Client: What chemical problem does this site pose for a nanobody?

Consultant: The target is a putative Se/S carrier protein-like domain-containing protein from Bacillota. The site spans a helix and neighbouring strands, where greasy side chains lie among hydroxyl groups and charges. A binder has to cover the former without leaving the latter short of partners. All structures and outcomes here, including every judgement about binding, come from computation rather than experiment.

Client: I number each chain sequentially, without an antibody scheme.

The target is: MCFYVSSVTNAMRGKAVLEQNRICSYISRSTDDTIKNGCGYCLLVTSDFEKAEALLRSVGIRIRGSKQMNDAL

The starting nanobody is: QVQLQESGGGLVQAGDSLRLSCTTSGSPLSNLAMGWFRQAPGEEREFGASILWSGDTYYADSVKGRFTISRDNAKNTVYLQMNSLKAEDTAVYYCAALEEVSYNRNRPKMYWGQGTQVTVSS

Folding the sequences together gives this model.
């Protein structure tokens, strides 16, 4: 599951809160074309998606959208 | 590989000021987004401040107006100036870096320092 955030700062905040709660995550650029949103980032979460979303919102991180990733790389 | 080392922590009294430093190696600061996080005993690690590649800065509401993040690219050092310190600012302060995406990867790596203790007594 990819959770889209609007800034590098929110990507860093999101990874920090997820790691503190033992949820594995990766920061990735937007999976859309490389020329589209140069400031777009995704928190790629491999498990515990509902808990992860709740944690991100609980610290005030706005999630712009999410996408189910069929090949969780 | 990026390495981060915090310094400047210590014991101070409420109302005092303190400046933390974070020295980076393995990458120039111009390639890093930098941040300061803090963790009080028994609590989760909390965002404090960030400074991006552009020089733009961001702050948590709890520290806005009292803390200032800055950098010196020539010295590979990021600073956190903490003014009007309160007992609730007592925490281990961690420097963090997000590496700019390298040539064939879309997954920038995030690095952490070992932390520096700040204790504010009343």
């Amino acid at each position: 599951m990819c959770f889209y955030v609007s800034s590098v700062t929110n990507a860093m905040r999101g990874k920090a809160v997820l790691e503190q709660n033992r949820i594995c995550s990766y920061i990735s650029r937007s999976t859309d074309d490389t020329i589209k949103n140069g400031c777009g980032y995704c928190l790629l979460v491999t498990s515990d998606f509902e808990k992860a979303e709740a944690l991100l919102r609980s610290v005030g991180i706005r999630i712009r959208g999410s996408k189910q990733m069929n090949d969780a790389l | 590989q990026v390495q981060l080392q915090e310094s400047g922590g210590g014991l101070v009294q409420a109302g005092d000021s303190l400046r933390l430093s974070c020295t980076t190696s393995g990458s120039p600061l111009s390639n890093l987004a930098m941040g300061w996080f803090r963790q009080a005993p028994g609590e989760e690690r909390e965002f404090g401040a960030s400074i991006l590649w552009s020089g733009d800065t961001y702050y948590a509401d709890s520290v806005k107006g009292r803390f200032t993040i800055s950098r010196d690219n020539a010295k590979n050092t990021v600073y956190l100036q903490m003014n009007s310190l309160k007992a609730e600012d007592t925490a281990v302060y961690y420097c963090a870096a997000l590496e700019e995406v390298s040539y064939n990867r879309n997954r920038p790596k995030m690095y952490w320092g070992q932390g520096t203790q700040v204790t504010v007594s009343s």

How do they meet?

Consultant: The binder's framework residues Phe37, Phe47 and Trp112 lie against the target helix, around Thr9, Met12, Arg13 and Ala16. CDR2 covers target Val8 and Thr9, while CDR3 reaches the strand carrying Ile27, Ser28 and Arg29. Every edit is to the binder, and each candidate is compared with the parent, the best design so far.

Client: What does Leu98 to Pro do in CDR3?

Consultant: Predicted affinity falls sharply. Leu98 rests on target Met12 and Ile27, bridging helix and strand, and with proline no reliable complex emerges. Proline probably cannot span that gap, and it also constrains the backbone. Leucine stays.

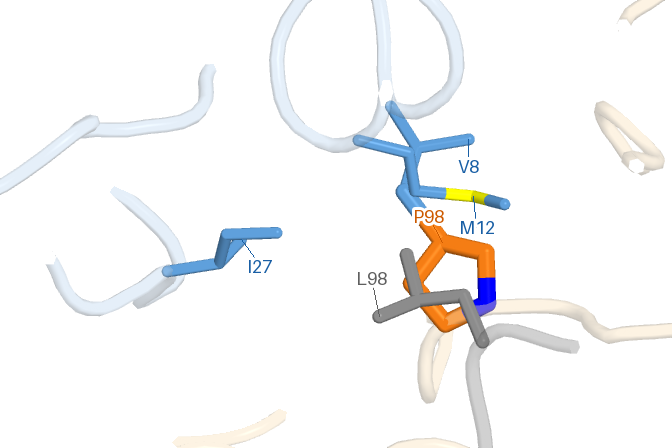
Leu98 to Pro beside target Val8, Met12 and Ile27, with the old side chain gray, the new one orange and target residues blue. Each close-up shows one of several predicted models, with close polar atoms joined by dashes; a bond that most other predictions lack is treated as absent in the text.

Client: And Tyr58 to Asp, in CDR2?

Consultant: It is predicted to improve binding. Both side chains only graze target Thr9, so the local contacts don't explain why. Elsewhere, binder Arg107 now leans on target Tyr26, and binder Trp112 hydrogen-bonds to target Glu19, which may reflect a small shift in seating. This candidate becomes the parent.

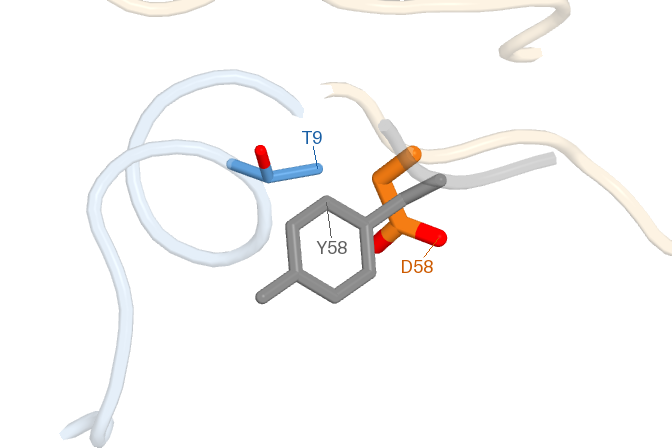
Tyr58 to Asp near target Thr9.

Client: Suppose we combine Ser50 to Tyr in CDR2 with Leu98 to Trp.

Consultant: The pair is predicted to be very harmful. In the parent, Ser50 hydrogen-bonds to target Thr9 and Leu98 fits against target Met12 and Ile27; the candidate has no dependable binding arrangement. Large rings may crowd either place, but the blame cannot be divided. Neither edit is kept.

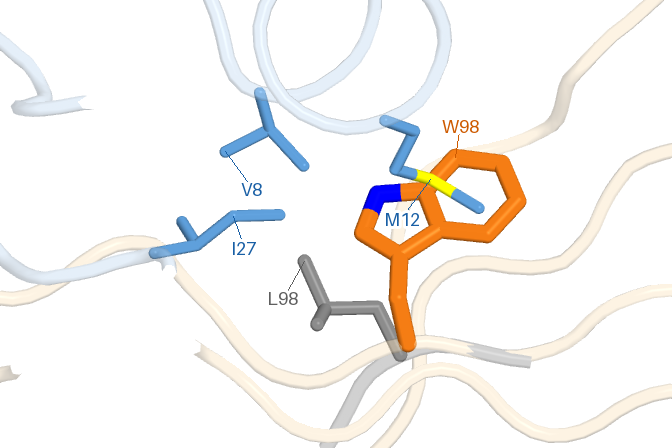
Leu98 to Trp, laid onto the parent's pose, with target Val8, Met12 and Ile27.

Client: How about Ser50 to Ala with Pro108 to Leu in CDR3?

Consultant: Predicted affinity rises. Ala50 gives up the hydrogen bond to target Thr9, but binder Asp58 forms one instead. Pro108 lay against target Ile27; Leu108 keeps that contact, reaches target Tyr41 and makes a backbone hydrogen bond with Ile27. Unlike proline, leucine has a backbone NH to offer a strand.

At target Arg29, binder Glu100 gains a salt bridge and Asn106 a backbone hydrogen bond, while Val101 loses contact. Both edits enter the parent, their separate contributions unresolved.

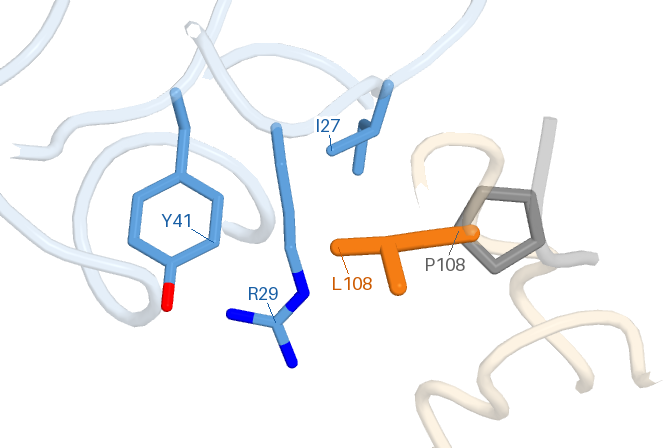
Pro108 to Leu with target Ile27, Arg29 and Tyr41.

Client: What about Ala50 to Thr?

Consultant: Predicted binding is essentially unchanged. Alanine only brushes target Thr9, whereas threonine sits against it and hydrogen-bonds to it. However, binder Asp58 loses its own bond to Thr9, so one partner seems simply to replace another. The parent keeps alanine.

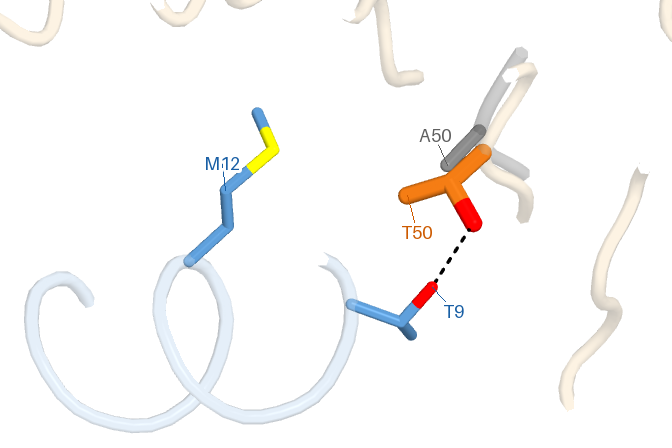
Ala50 to Thr near target Thr9 and Met12.

Client: What happens with Gly35 to His, in CDR1?

Consultant: Predicted binding is greatly reduced. Gly35 makes only glancing contact with target Met12, and with histidine the binder finds no convincing placement. The space above the glycine may be room that the methionine needs. Glycine remains.

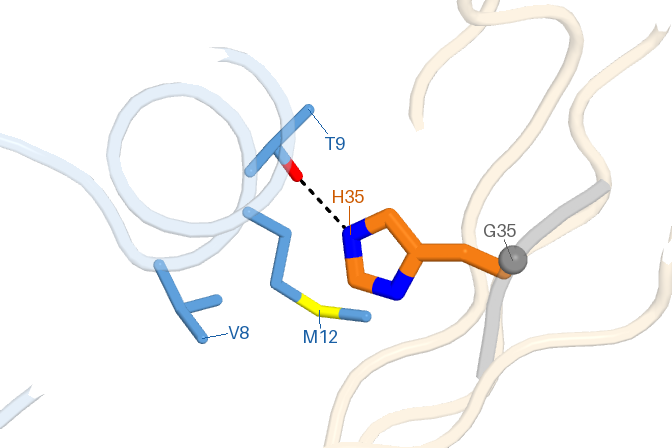
Gly35 to His with target Val8, Thr9 and Met12.

Client: And Arg107 to Lys, in CDR3?

Consultant: That is predicted to be harmless, though no gain. Both long, positive side chains merely skim target Ile27 and Ser28, suggesting that arginine's guanidinium group does nothing here that lysine cannot. Arg107 stays in the parent.

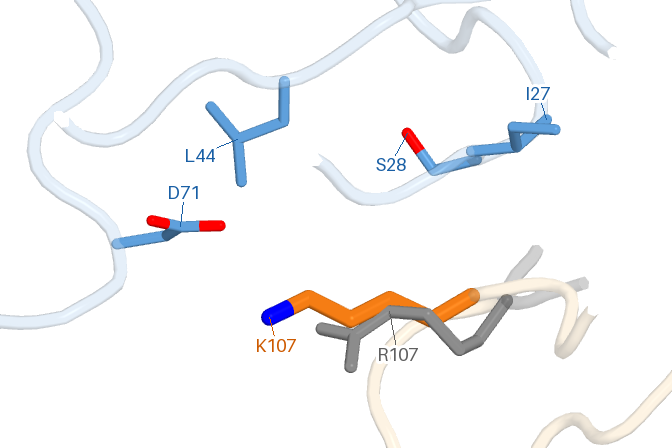
Arg107 to Lys with target Ile27, Ser28, Leu44 and Asp71.

Client: How does Gly35 to Val fare together with Ala96 to Trp in CDR3?

Consultant: The combination is predicted to impair binding severely. Both original residues are tiny and just reach target Met12, and enlarging them leaves no trustworthy model of the complex. Crowding around the methionine is plausible, although this candidate cannot say which edit matters more. Both are dropped.

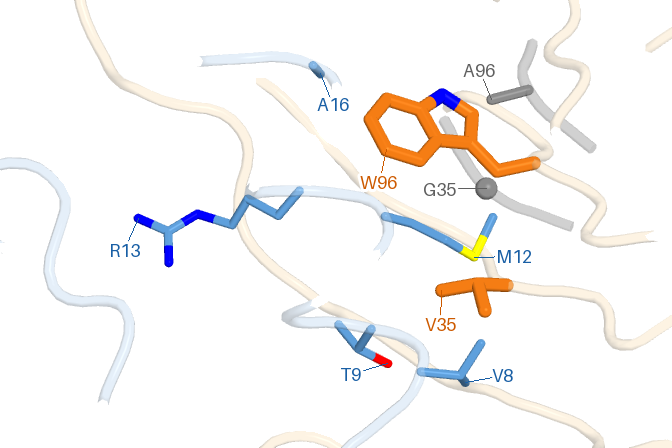
Ala96 to Trp and Gly35 to Val with target Val8, Thr9, Met12, Arg13 and Ala16.

Client: What does Glu100 to Asp do in CDR3?

Consultant: Predicted affinity holds about level. Aspartate is one methylene shorter, yet preserves the salt bridge with target Arg29. The arginine's long, flexible side chain can presumably meet either acid. The parent retains glutamate.

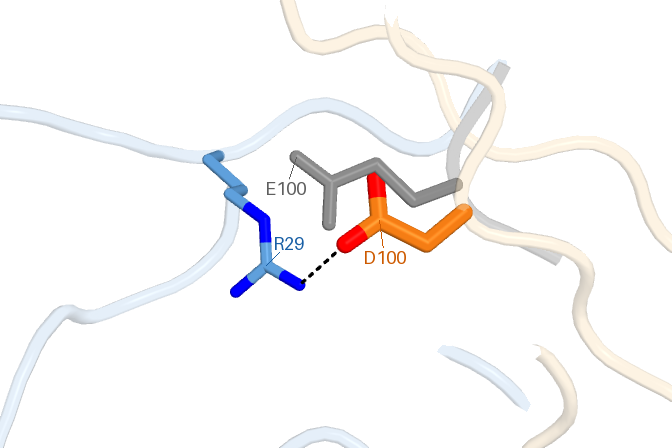
Glu100 to Asp beside target Arg29.

Client: And Gly35 to Val on its own?

Consultant: Predicted affinity decreases. Valine presses against target Met12, which glycine hardly reached, but binder Asp58 loses both its hydrogen bond and its packing with target Thr9. The added bulk may nudge the helix out of position. The loss is milder than with the pair, so Trp96 probably added to that damage. Glycine is kept.

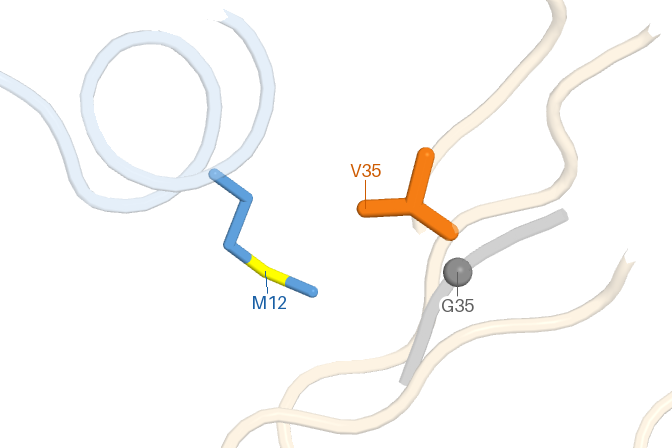
Gly35 to Val beside target Met12.

Client: What about Leu52 to Trp in CDR2, along with Arg107 to Trp?

Consultant: Together they are predicted to be helpful. Leu52 covered target Val8; Trp52 spreads over Ser7, Val8 and Thr9 and hydrogen-bonds to Thr9. Where Arg107 skimmed the target strand, Trp107 lies across Tyr26, Ile27, Ser28 and Leu44. Indole offers a broad face and an NH donor, which plausibly suits these partly polar surfaces. Neither edit can take sole credit, and both join the parent.

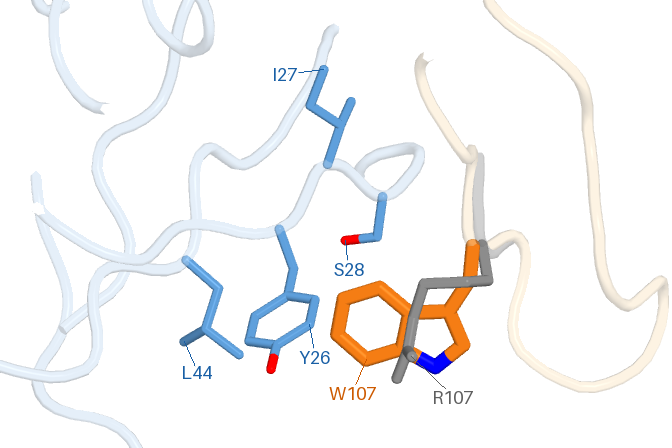
Arg107 to Trp with target Tyr26, Ile27, Ser28 and Leu44.

Client: Suppose we make Trp107 to Arg and Leu108 to Gly.

Consultant: Predicted binding is reduced. Arg107 still meets target Tyr26 and Leu44, but lacks tryptophan's packing on Ile27 and Ser28. Gly108 preserves the backbone bond with target Ile27, yet has no side chain to cover Ile27 and Tyr41.

Binder Glu100 and Asn106 also lose their bonds to target Arg29, although binder Val101 settles against Ser28 and Arg29. Backbone pairing apparently cannot make up for these combined losses, so the parent stands.

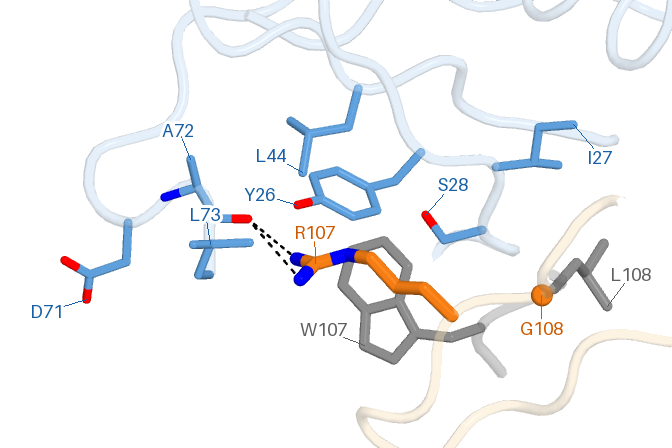
Trp107 to Arg and Leu108 to Gly with target Tyr26, Ile27, Ser28, Leu44, Asp71, Ala72 and Leu73.

Client: What comes of Ala50 to Ser?

Consultant: It is predicted to be harmless, with no clear benefit. Serine turns alanine's faint contact with target Thr9 into a hydrogen bond, but Thr9 already has other binder partners. This hints that Leu108 drove the earlier paired gain, though the parent has changed since then. Alanine stays.

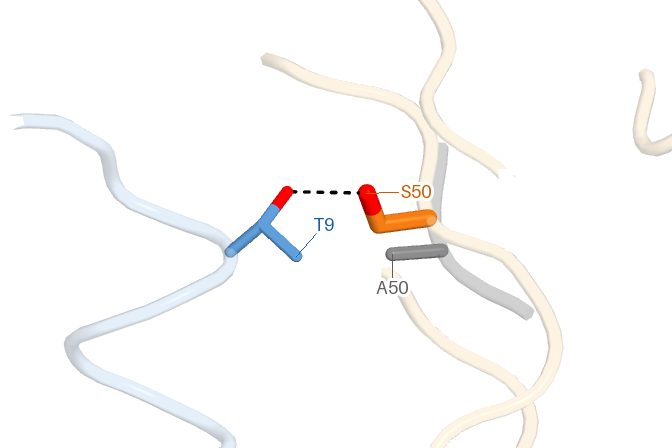
Ala50 to Ser beside target Thr9.

Client: And Gly35 to Leu?

Consultant: Predicted affinity drops steeply. Glycine's light touch on target Met12 gives way to a complex that cannot be modelled with any certainty. Leucine should suit methionine chemically, so size is the likely obstacle: valine costs something, and the larger histidine and leucine cost much more. The parent keeps Gly35.

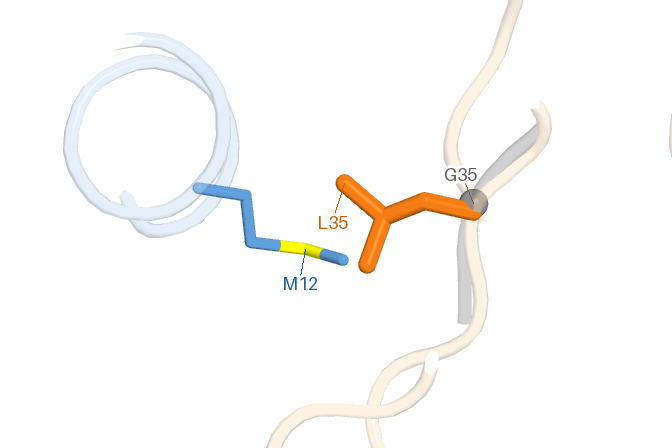
Gly35 to Leu, laid onto the parent's pose, with target Met12.

Client: What does Trp53 to Thr do in CDR2?

Consultant: Predicted affinity increases. Trp53 lay against target Val8 and Tyr41, whereas threonine makes no lasting contact with the target. Binder Ala33 now meets Val8, Ala50 rests on target Thr9, and Glu100 hydrogen-bonds to Tyr41.

In exchange, binder Asn106 loses its backbone bond with target Arg29, and Trp107 lifts off target Ile27 and Ser28. Removing the ring may let neighbouring residues settle closer, though the contacts alone don't establish the net gain. Thr53 is carried forward.

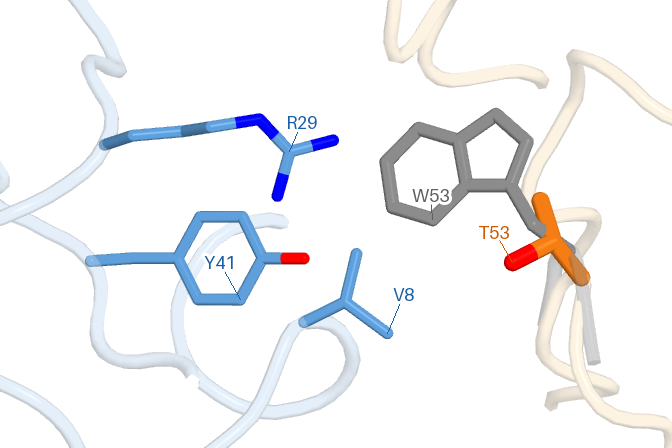
Trp53 to Thr with target Val8, Arg29 and Tyr41.

Client: How about Leu98 to Tyr?

Consultant: It is predicted to be strongly harmful. Leucine's fit against target Met12 and Ile27 is replaced by no credible docking at all. With proline and the tryptophan-containing candidate also faring badly, this spot seems to need leucine's particular size and shape. The edit is dropped.

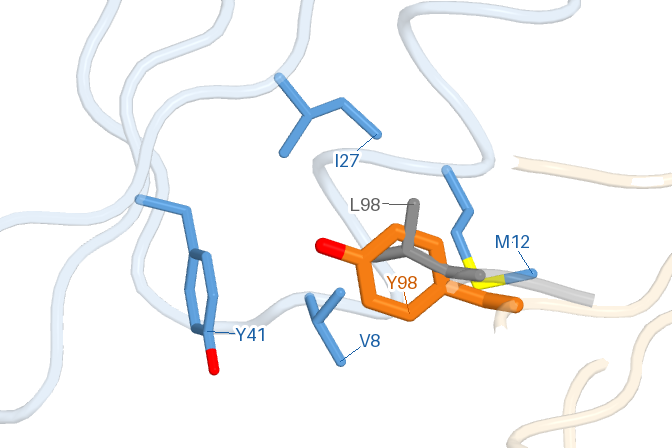
Leu98 to Tyr with target Val8, Met12, Ile27 and Tyr41.

Client: Which design is best overall?

Consultant: The one carrying Ser50 to Ala, Leu52 to Trp, Trp53 to Thr, Tyr58 to Asp, Arg107 to Trp and Pro108 to Leu. Its predicted binding is greatly improved over the start, and its interface is modelled with confidence.

Its sequence is: QVQLQESGGGLVQAGDSLRLSCTTSGSPLSNLAMGWFRQAPGEEREFGAAIWTSGDTDYADSVKGRFTISRDNAKNTVYLQMNSLKAEDTAVYYCAALEEVSYNRNWLKMYWGQGTQVTVSS

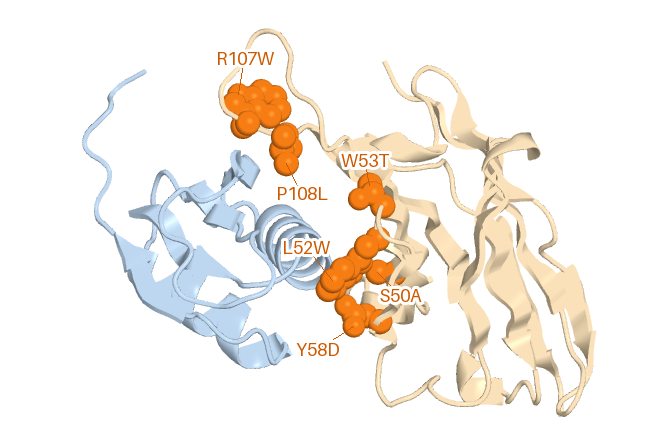
The whole final complex, with the target pale blue, the binder pale orange and side chains that differ from the start as orange spheres.

Client: So what does this target want from a binder?

Consultant: The predictions favor a close hydrophobic fit around target Met12, supplied by binder Phe37, Leu98 and Met110, with Phe47 and Trp112 also covering the helix. Near target Val8 and Thr9, they favor Trp52 and Asp58, both hydrogen-bonding to Thr9, and threonine over tryptophan at binder position 53. Alanine, serine or threonine serves at position 50.

Along the target strand, the favored design has Trp107 against Tyr26, and Leu108 pairing with the Ile27 backbone while covering Tyr41. Either acid at binder position 100 can meet target Arg29.

The predictions argue against replacing binder Gly35 with anything bulkier, putting proline or an aromatic ring at 98, or giving up Trp107 and Leu108 together. Large rings at 50 and 96 are suspect, though seen only in pairs. Above all, they favor leaving target Met12 its room, since an added contact can cost others nearby.